Nanobody design against a pyridoxamine 5'-phosphate oxidase family protein

The target is a pyridoxamine 5'-phosphate oxidase family protein from Thermoplasmata.

Target sequence: MAKLTQQMADIFRNNKTIMLATASKDGVPNVAPMGMVILQDDLETIWIVDNYMNKTLCNLLDNPVCAISVVEPGTPPISFEFKGDVTIENSGADYEKAVAFAHSKSDKYPANNLLKIRIKEIYNETPGPGAGSKV

Starting nanobody, numbered sequentially: QWQLVESGGGLVQAGGSLRLSCTASGFTFSMNSMAWYRQTAGNEREWVAFIFPGGNANYAKSVKGRFTISRDNAKNTVYLQMNSLKPEDTAVYYCATYDGDYSGDEPDLYWGQGTPVTVSS

The two are predicted to dock like this:
């Protein structure tokens, strides 16, 4: 298991949209932008509300792993990759909190599923010495 | 060209049942979520049910337990089985889908022509 540092958490929360990468069992990749994303206070878990997923959900039902990239613009940009396992929920207390979060933004969101991402590995992607290394 | 064609609407008495069908073409049906929406006169279309690529489904509170969405990927068809129908279920029912993956923004939806359902009391 891996835990975000406070710097990583700040960068994560400052990203308006994160890019979620998934793949089929055959390794066919998919990347999609995600806007309803909540880094949990444990700094080990990320929640994403599934309103309108298609290919991403298809991949995760078959192959429940993902990667997330975050970047803070700058010279050089500061960047991390988070890899994790995904659990999908559509009932229970955590799901109801996710529904409430989605509905706080608009009652029209279906909040079809809650994706719970357990971070396993963190990689430093910042250009320069140590780029690409596991943190 | 993405096309969705609904059928199966009609007049039914309260307490009755009706099965709607929607045949899709122009996209890889098995990889898309499919949905049913409905619209009453003077109102916006409202979500009724989604069915995901894996066959899992989600329902609006007003229809949960009474309606069942299902899909047959071999026939590129999504169904809505409507049981225990009430007069307030009277609407034009639309099949819908969307392209891409979204978690925050409402996508542009592709719509069928609609199939009218009337539930008499």
């Amino acid at each position: 298991m891996a835990k975000l540092t406070q710097q990583m958490a700040d960068i994560f929360r400052n990203n308006k949209t994160i890019m979620l990468a998934t793949a089929s069992k055959d390794g066919v990749p998919n990347v999609a932008p995600m806007g309803m994303v909540i880094l949990q206070d444990d700094l080990e878990t990320i929640w994403i509300v599934d309103n309108y997923m298609n290919k991403t959900l298809c991949n995760l039902l078959d192959n429940p792993v993902c990667a997330i990239s975050v970047v803070e613009p700058g010279t050089p940009p500061i960047s991390f990759e988070f890899k994790g396992d995904v659990t999908i929920e559509n009932s229970g207390a955590d799901y109801e909190k996710a529904v409430a979060f989605a509905h706080s933004k608009s009652d029209k969101y279906p909040a079809n599923n809650l994706l719970k991402i357990r971070i396993k590995e963190i990689y430093n992607e910042t250009p320069g010495p140590g780029a690409g290394s596991k943190v | 060209q993405w096309q969705l064609v609904e059928s199966g609407g009609g007049l039914v008495q309260a307490g009755g049942s009706l099965r709607l069908s929607c045949t899709a073409s122009g996209f890889t049906f098995s990889m898309n979520s499919m949905a049913w929406y409905r619209q009453t006169a003077g109102n916006e279309r409202e979500w009724v049910a989604f069915i995901f690529p894996g066959g899992n489904a989600n329902y609006a509170k007003s229809v949960k337990g009474r309606f069942t969405i299902s899909r047959d990927n071999a026939k590129n068809t999504v169904y809505l089985q409507m049981n225990s129908l009430k007069p307030e279920d009277t609407a034009v029912y639309y099949c819908a889908t969307y392209d891409g993956d979204y978690s925050g923004d409402e996508p542009d939806l592709y719509w069928g022509q609609g199939t009218p359902v009337t539930v008499s009391s």

All structures and outcomes here are computed predictions, and none comes from an experiment.

Round 1. Asn32→Leu in CDR1 and Asp101→Trp in CDR3 make two polar binder positions hydrophobic. The starting design, which is the first reference, cannot be placed reliably on the target, so the old contacts are unknown. After these mutations, the binder shows a predicted loss in affinity. It still has no dependable pose to explain the result, and both are dropped.

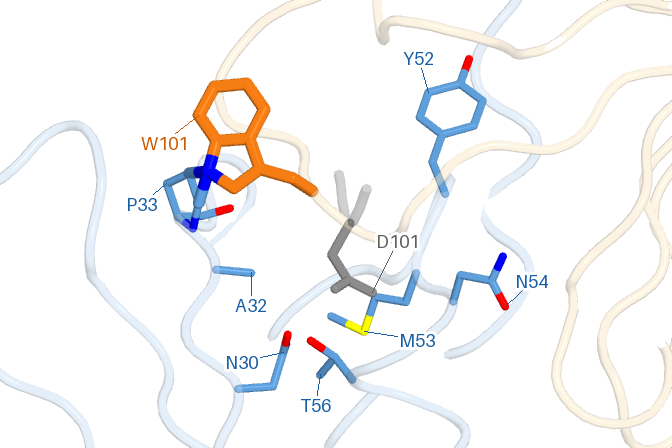
Asp101→Trp, with the old side chain in gray, the new one in orange and target residues, including Asn30, Asn54 and Thr56, in blue. Each close-up shows one of several predicted models, with close polar atoms joined by dashes; the discussion ignores those that don't recur across predictions.

Round 2. Tyr102→Ile and Gly104→Phe change two CDR3 residues with no assignable contacts. Should the binder carry both, its affinity is expected to rise. A defined pose emerges, in which Ile102 lies against target Tyr52 and pairs with it backbone to backbone. Phe104 rests on target Thr17, Pro33 and Gly35, and its backbone hydrogen-bonds to target Tyr109. The added ring may help anchor the loop, though neither mutation is tested alone. This design becomes the reference.

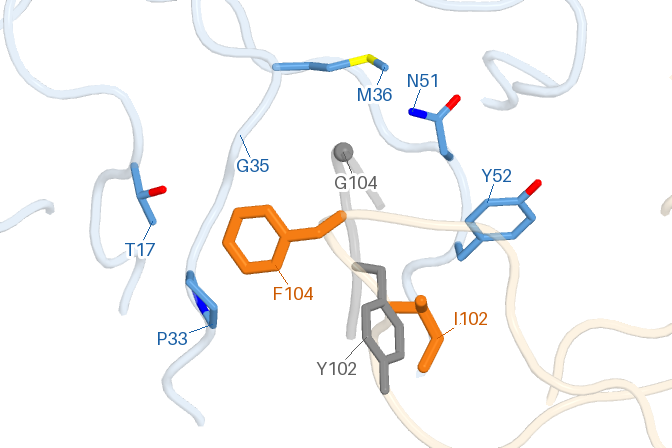
Gly104→Phe and Tyr102→Ile with target Thr17, Pro33, Gly35 and Tyr52.

Round 3. Phe52→Arg replaces a CDR2 ring that leans on target Asn112, and Glu106→Asp shortens a CDR3 side chain salt-bridged to target Lys108. With these in place, the binder is predicted to bind less well. Its placement becomes uncertain, perhaps because arginine packs poorly here or aspartate cannot reach the lysine. The reference stands.

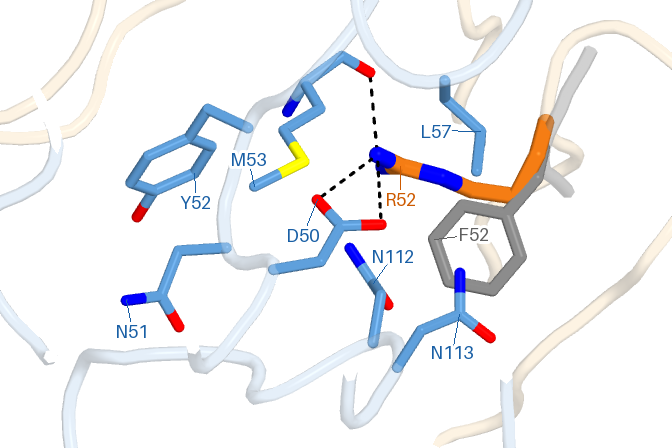
Phe52→Arg with target Leu57, Asn112 and Asn113.

Round 4. Asn32→Tyr enlarges a binder residue that grazes target Asn54, while Ile102→Tyr restores the starting residue at the backbone pairing with target Tyr52. Modelled binding is looser than that of the reference, and no reliable pose remains. Tyrosine has the same backbone groups as isoleucine, so any harm at binder position 102 probably comes from side-chain shape. Neither mutation is kept.

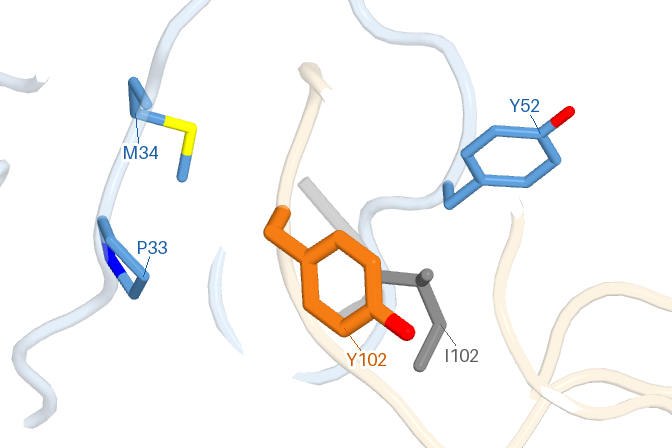
Ile102→Tyr with target Pro33, Met34 and Tyr52.

Round 5. Ser30→Asp and Ser33→Asn both fall in CDR1. Ser30 only brushes target Cys58, whereas Ser33 hydrogen-bonds to target Asn54 through both backbone and side chain. After the pair, predicted affinity is lower, and the reference stays. The new contacts are unresolved, but the larger asparagine may not fit where the serine hydroxyl does.

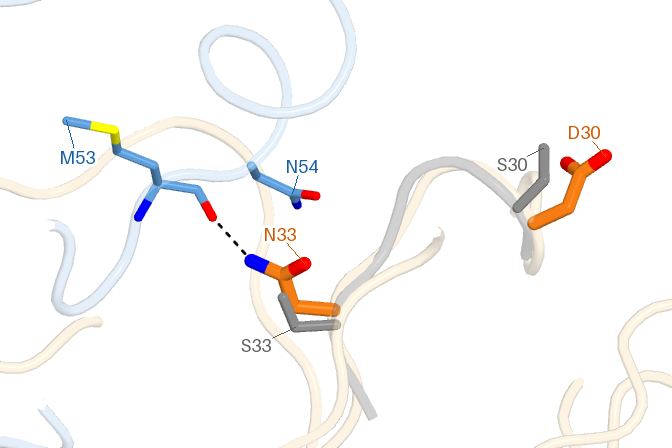
Ser33→Asn and Ser30→Asp with target Met53 and Asn54.

Round 6. Gly54→His in CDR2 and Gly100→Tyr in CDR3 give rings to two glycines. The first lightly touches target Leu61, and the backbone of the second hydrogen-bonds to target Asn54. Should the binder carry them, its computed affinity falls sharply. The pose is no longer defined, possibly because one of these sites needs glycine's small size or backbone freedom. Both are discarded.

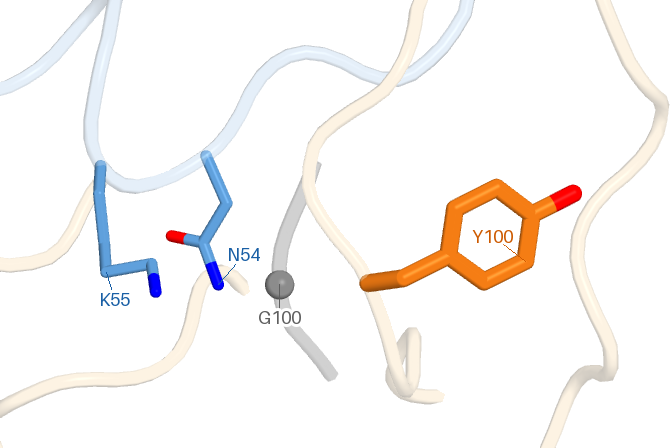
Gly100→Tyr with target Asn54 and Lys55.

Round 7. Ser30→Asp, Gly54→Glu and Asp105→Asn alter charges in all three binder loops. The old residues make only glancing contacts: Ser30 with target Cys58, Gly54 with target Leu61, and Asp105 with target Tyr52 and Tyr109. With these in place, the binder is predicted to bind far worse and has no trustworthy pose. Such light contacts do not explain the loss, although replacing binder Gly54 is common to this round and round 6. The reference is unchanged.

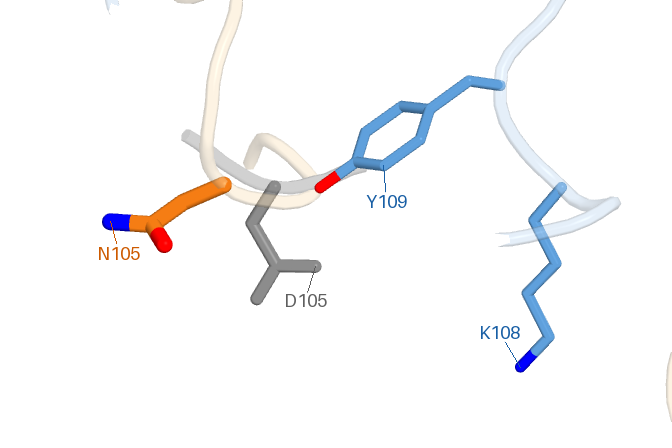
Asp105→Asn with target Lys108 and Tyr109.

Round 8. Gly100→Asp and Ile102→Tyr change CDR3 residues whose backbones bond to target Asn54 and Tyr52, respectively. The prediction is for looser binding than the reference, with no settled placement. Either side chain could disturb the loop shape that presents those backbone groups. This second setback with binder Tyr102 hints that isoleucine suits the site better, and neither mutation is kept.

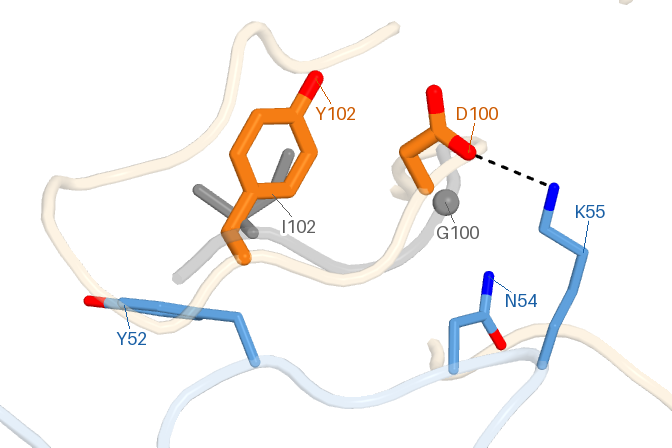
Ile102→Tyr and Gly100→Asp with target Tyr52, Asn54 and Lys55.

Round 9. Asn32→Asp adds a charge where the binder skims target Asn54, and Asp105→Met removes one where it skims target Tyr52 and Tyr109. After these mutations, the binder shows a computed loss in affinity and cannot be positioned with confidence. The faint original contacts offer no clear cause. The reference holds.

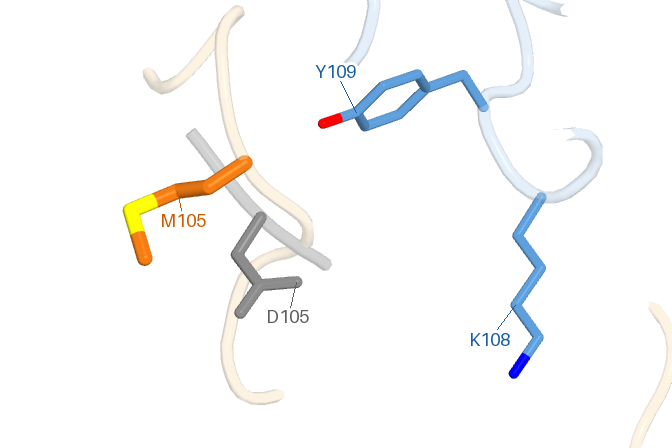
Asp105→Met with target Lys108 and Tyr109.

Round 10. Phe29→Val and Phe52→Ser remove two binder rings. Phe29 in CDR1 has no consistent target contact, while Phe52 rests on target Asn112. Should the binder carry both, its affinity is predicted to rise. Ser52 only brushes target Leu57, Asn112 and Asn113, and binder Asn56 gains contact with target Asn90. The contacts do not clearly explain the gain, which might reflect CDR2 resettling or an indirect effect of Val29 on CDR1. This design is the new reference.

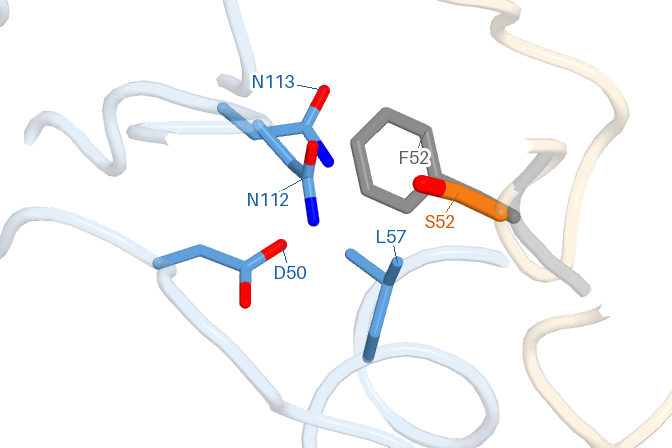
Phe52→Ser with target Leu57, Asn112 and Asn113.

Round 11. Ser33→Thr, Ser52→Pro and Asp101→Ser come together. Binder Ser33 bonds to target Asn54, and Ser52 sits lightly by target Leu57, Asn112 and Asn113. Binder Asp101 hydrogen-bonds to target Asn30 and Thr56 and to the target backbone at Asn54, Lys55 and Thr56. With these in place, the binder is expected to bind far worse, and its pose is uncertain. Serine is unlikely to reproduce the carboxylate's network, though the other mutations may also contribute. All are dropped.

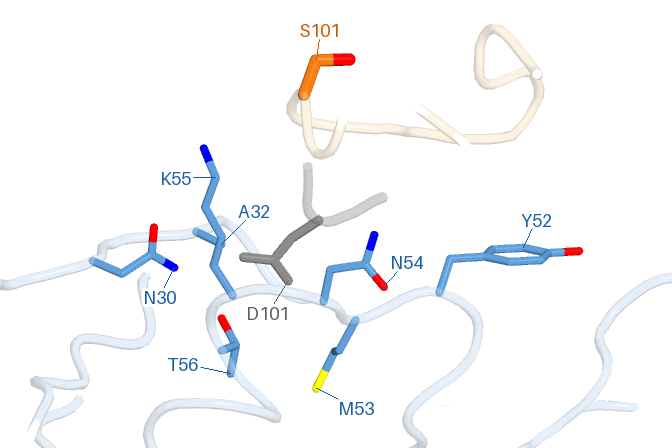
Asp101→Ser, laid onto the earlier design's pose, with target Asn30, Asn54, Lys55 and Thr56.

Round 12. Asn32→Tyr and Glu106→Asp recur in a new combination, at binder residues that graze target Asn54 and lie against target Lys108, respectively. Computed binding is looser than that of the reference, and the new contacts cannot be assigned. Crowding by tyrosine and the shorter reach of aspartate are both plausible causes. Neither mutation is kept.

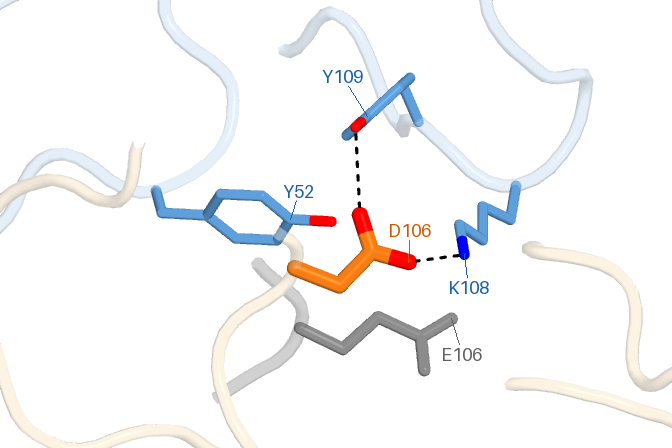
Glu106→Asp with target Tyr52, Lys108 and Tyr109.

Round 13. The mutations are Pro53→Phe, Tyr98→Asp and Gly100→Phe. In CDR2, Pro53 sits against Leu57 and Cys58 of a target helix. In CDR3, Tyr98 lies on target Tyr52 and Asn54, and both it and Gly100 bond to that asparagine through their backbones. After these changes, predicted affinity drops steeply, with no reliable pose. Trading a packed ring for a charge, or adding bulk at close contacts, could each be responsible. The reference stays.

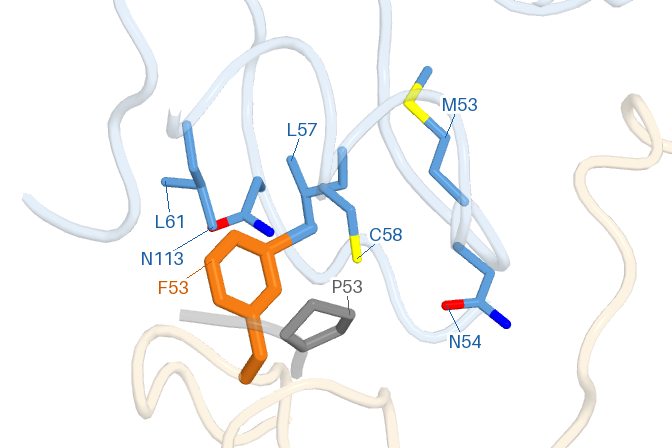
Pro53→Phe with target Leu57, Cys58 and Leu61.

Round 14. Gly100→Tyr and Ser103→Tyr enlarge small CDR3 residues that hydrogen-bond to target Asn54 and the backbone of target Pro33, respectively. Should the binder carry both, its modelled affinity falls sharply and its placement becomes unclear. Every variant that replaces binder Gly100 has fared worse, which suggests little room there, although each has other mutations too. The pair is discarded.

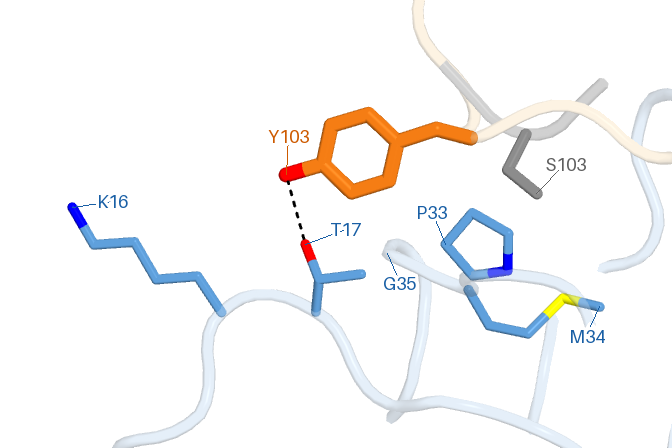
Ser103→Tyr with target Thr17, Pro33, Met34 and Gly35.

Round 15. Ser52→Thr, Gly54→Ala and Ser103→Gly make modest changes in size. Binder Ser52 brushes target Leu57, Asn112 and Asn113, Gly54 brushes target Leu61, and Ser103 bonds to the backbone of target Pro33. With these in place, the binder is predicted to bind less well, in a shifted pose. Thr52 meets target Pro110 and Asn112, Ala54 grazes target Asn90, and Gly103 loses the hydrogen bond. Binder Trp47 gains contact with target Asp107 and Lys108, but in CDR1 Met31 leaves target Cys58 and Ser33 trades target Asn54 for Asn112. The new contacts apparently do not repay the lost ones, and the reference stands.

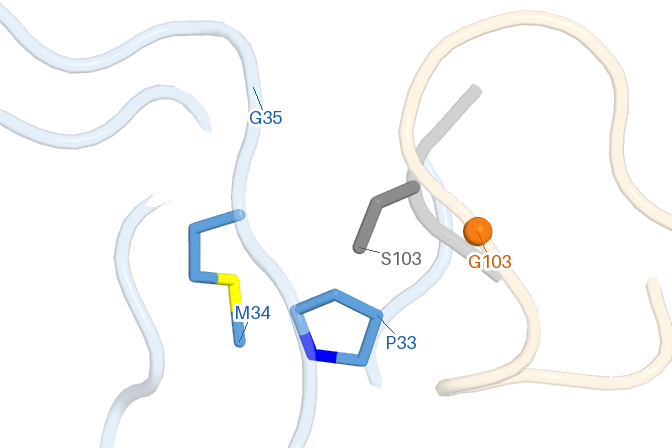
Ser103→Gly with target Pro33, Met34 and Gly35.

Round 16. Ser52→Phe restores the CDR2 ring, alongside Asp99→Glu and Phe104→Tyr in CDR3. Ser52 lightly touches target Leu57, Asn112 and Asn113, Asp99 grazes target Asn54, and Phe104 covers target Thr17 and Pro33 through Gly35. Predicted binding is far tighter than that of the reference. Phe52 packs against target Leu57 and Asn112, and the Glu99 backbone bonds to target Asn54. Tyr104 keeps the contact with target Gly35 and the backbone bond to target Tyr109. Binder Asn32 now bonds to target Asn54, while framework Trp47 engages target Pro110 and the Lys108 backbone. Binder Ser33 loses its side-chain bond to target Asn54, Pro53 leaves target Leu57, and Asn56 loses a bond to target Asn90. The gain may come from this broader reseating, since no mutation is isolated and round 10 improves while removing the same ring. All three are kept.

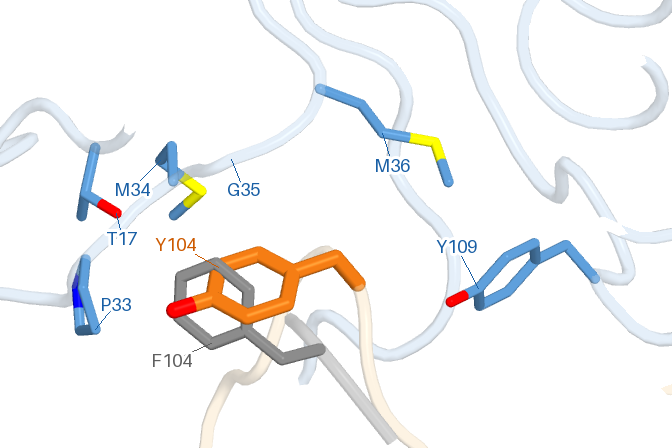
Phe104→Tyr with target Thr17, Pro33, Gly35 and Tyr109.

The round 16 design is the best overall, differing from the start by Phe29→Val, Asp99→Glu, Tyr102→Ile and Gly104→Tyr. It is predicted to bind far better than the start, although its modelled interface carries only moderate confidence.

Final sequence: QWQLVESGGGLVQAGGSLRLSCTASGFTVSMNSMAWYRQTAGNEREWVAFIFPGGNANYAKSVKGRFTISRDNAKNTVYLQMNSLKPEDTAVYYCATYEGDISYDEPDLYWGQGTPVTVSS

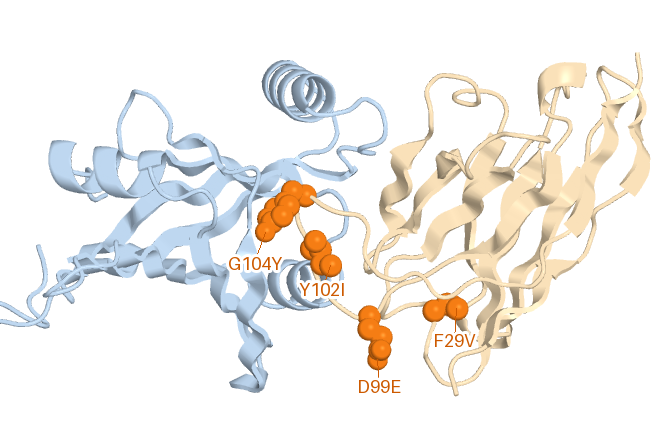
The whole final complex, with the target in pale blue, the binder in pale orange and side chains that differ from the start as orange spheres.

The predictions favor a binder whose CDR3 follows the target from Tyr52 to Thr56. That means an aspartate at binder position 101 for the hydrogen-bond network, isoleucine at 102 where the backbones pair, tyrosine at 98 against target Tyr52 and Asn54, and an aromatic ring at 104 over target Gly35. Compact polar residues at binder positions 32 and 33, with the backbone at 99, also hold target Asn54. Binder Trp47, Phe50, Phe52 and Asn58 cover a second patch around target Pro110 and Asn112, though serine is also tolerated at 52, and binder Pro53 meets target Cys58.

The predictions disfavor replacing binder Gly54, Gly100, Asp101 or Ser103, changing Asn32 or Asp105, enlarging Ser33, returning to Tyr102 and shortening Glu106. Each of these cautions rests on combined mutations, so the cost of any single one remains an inference.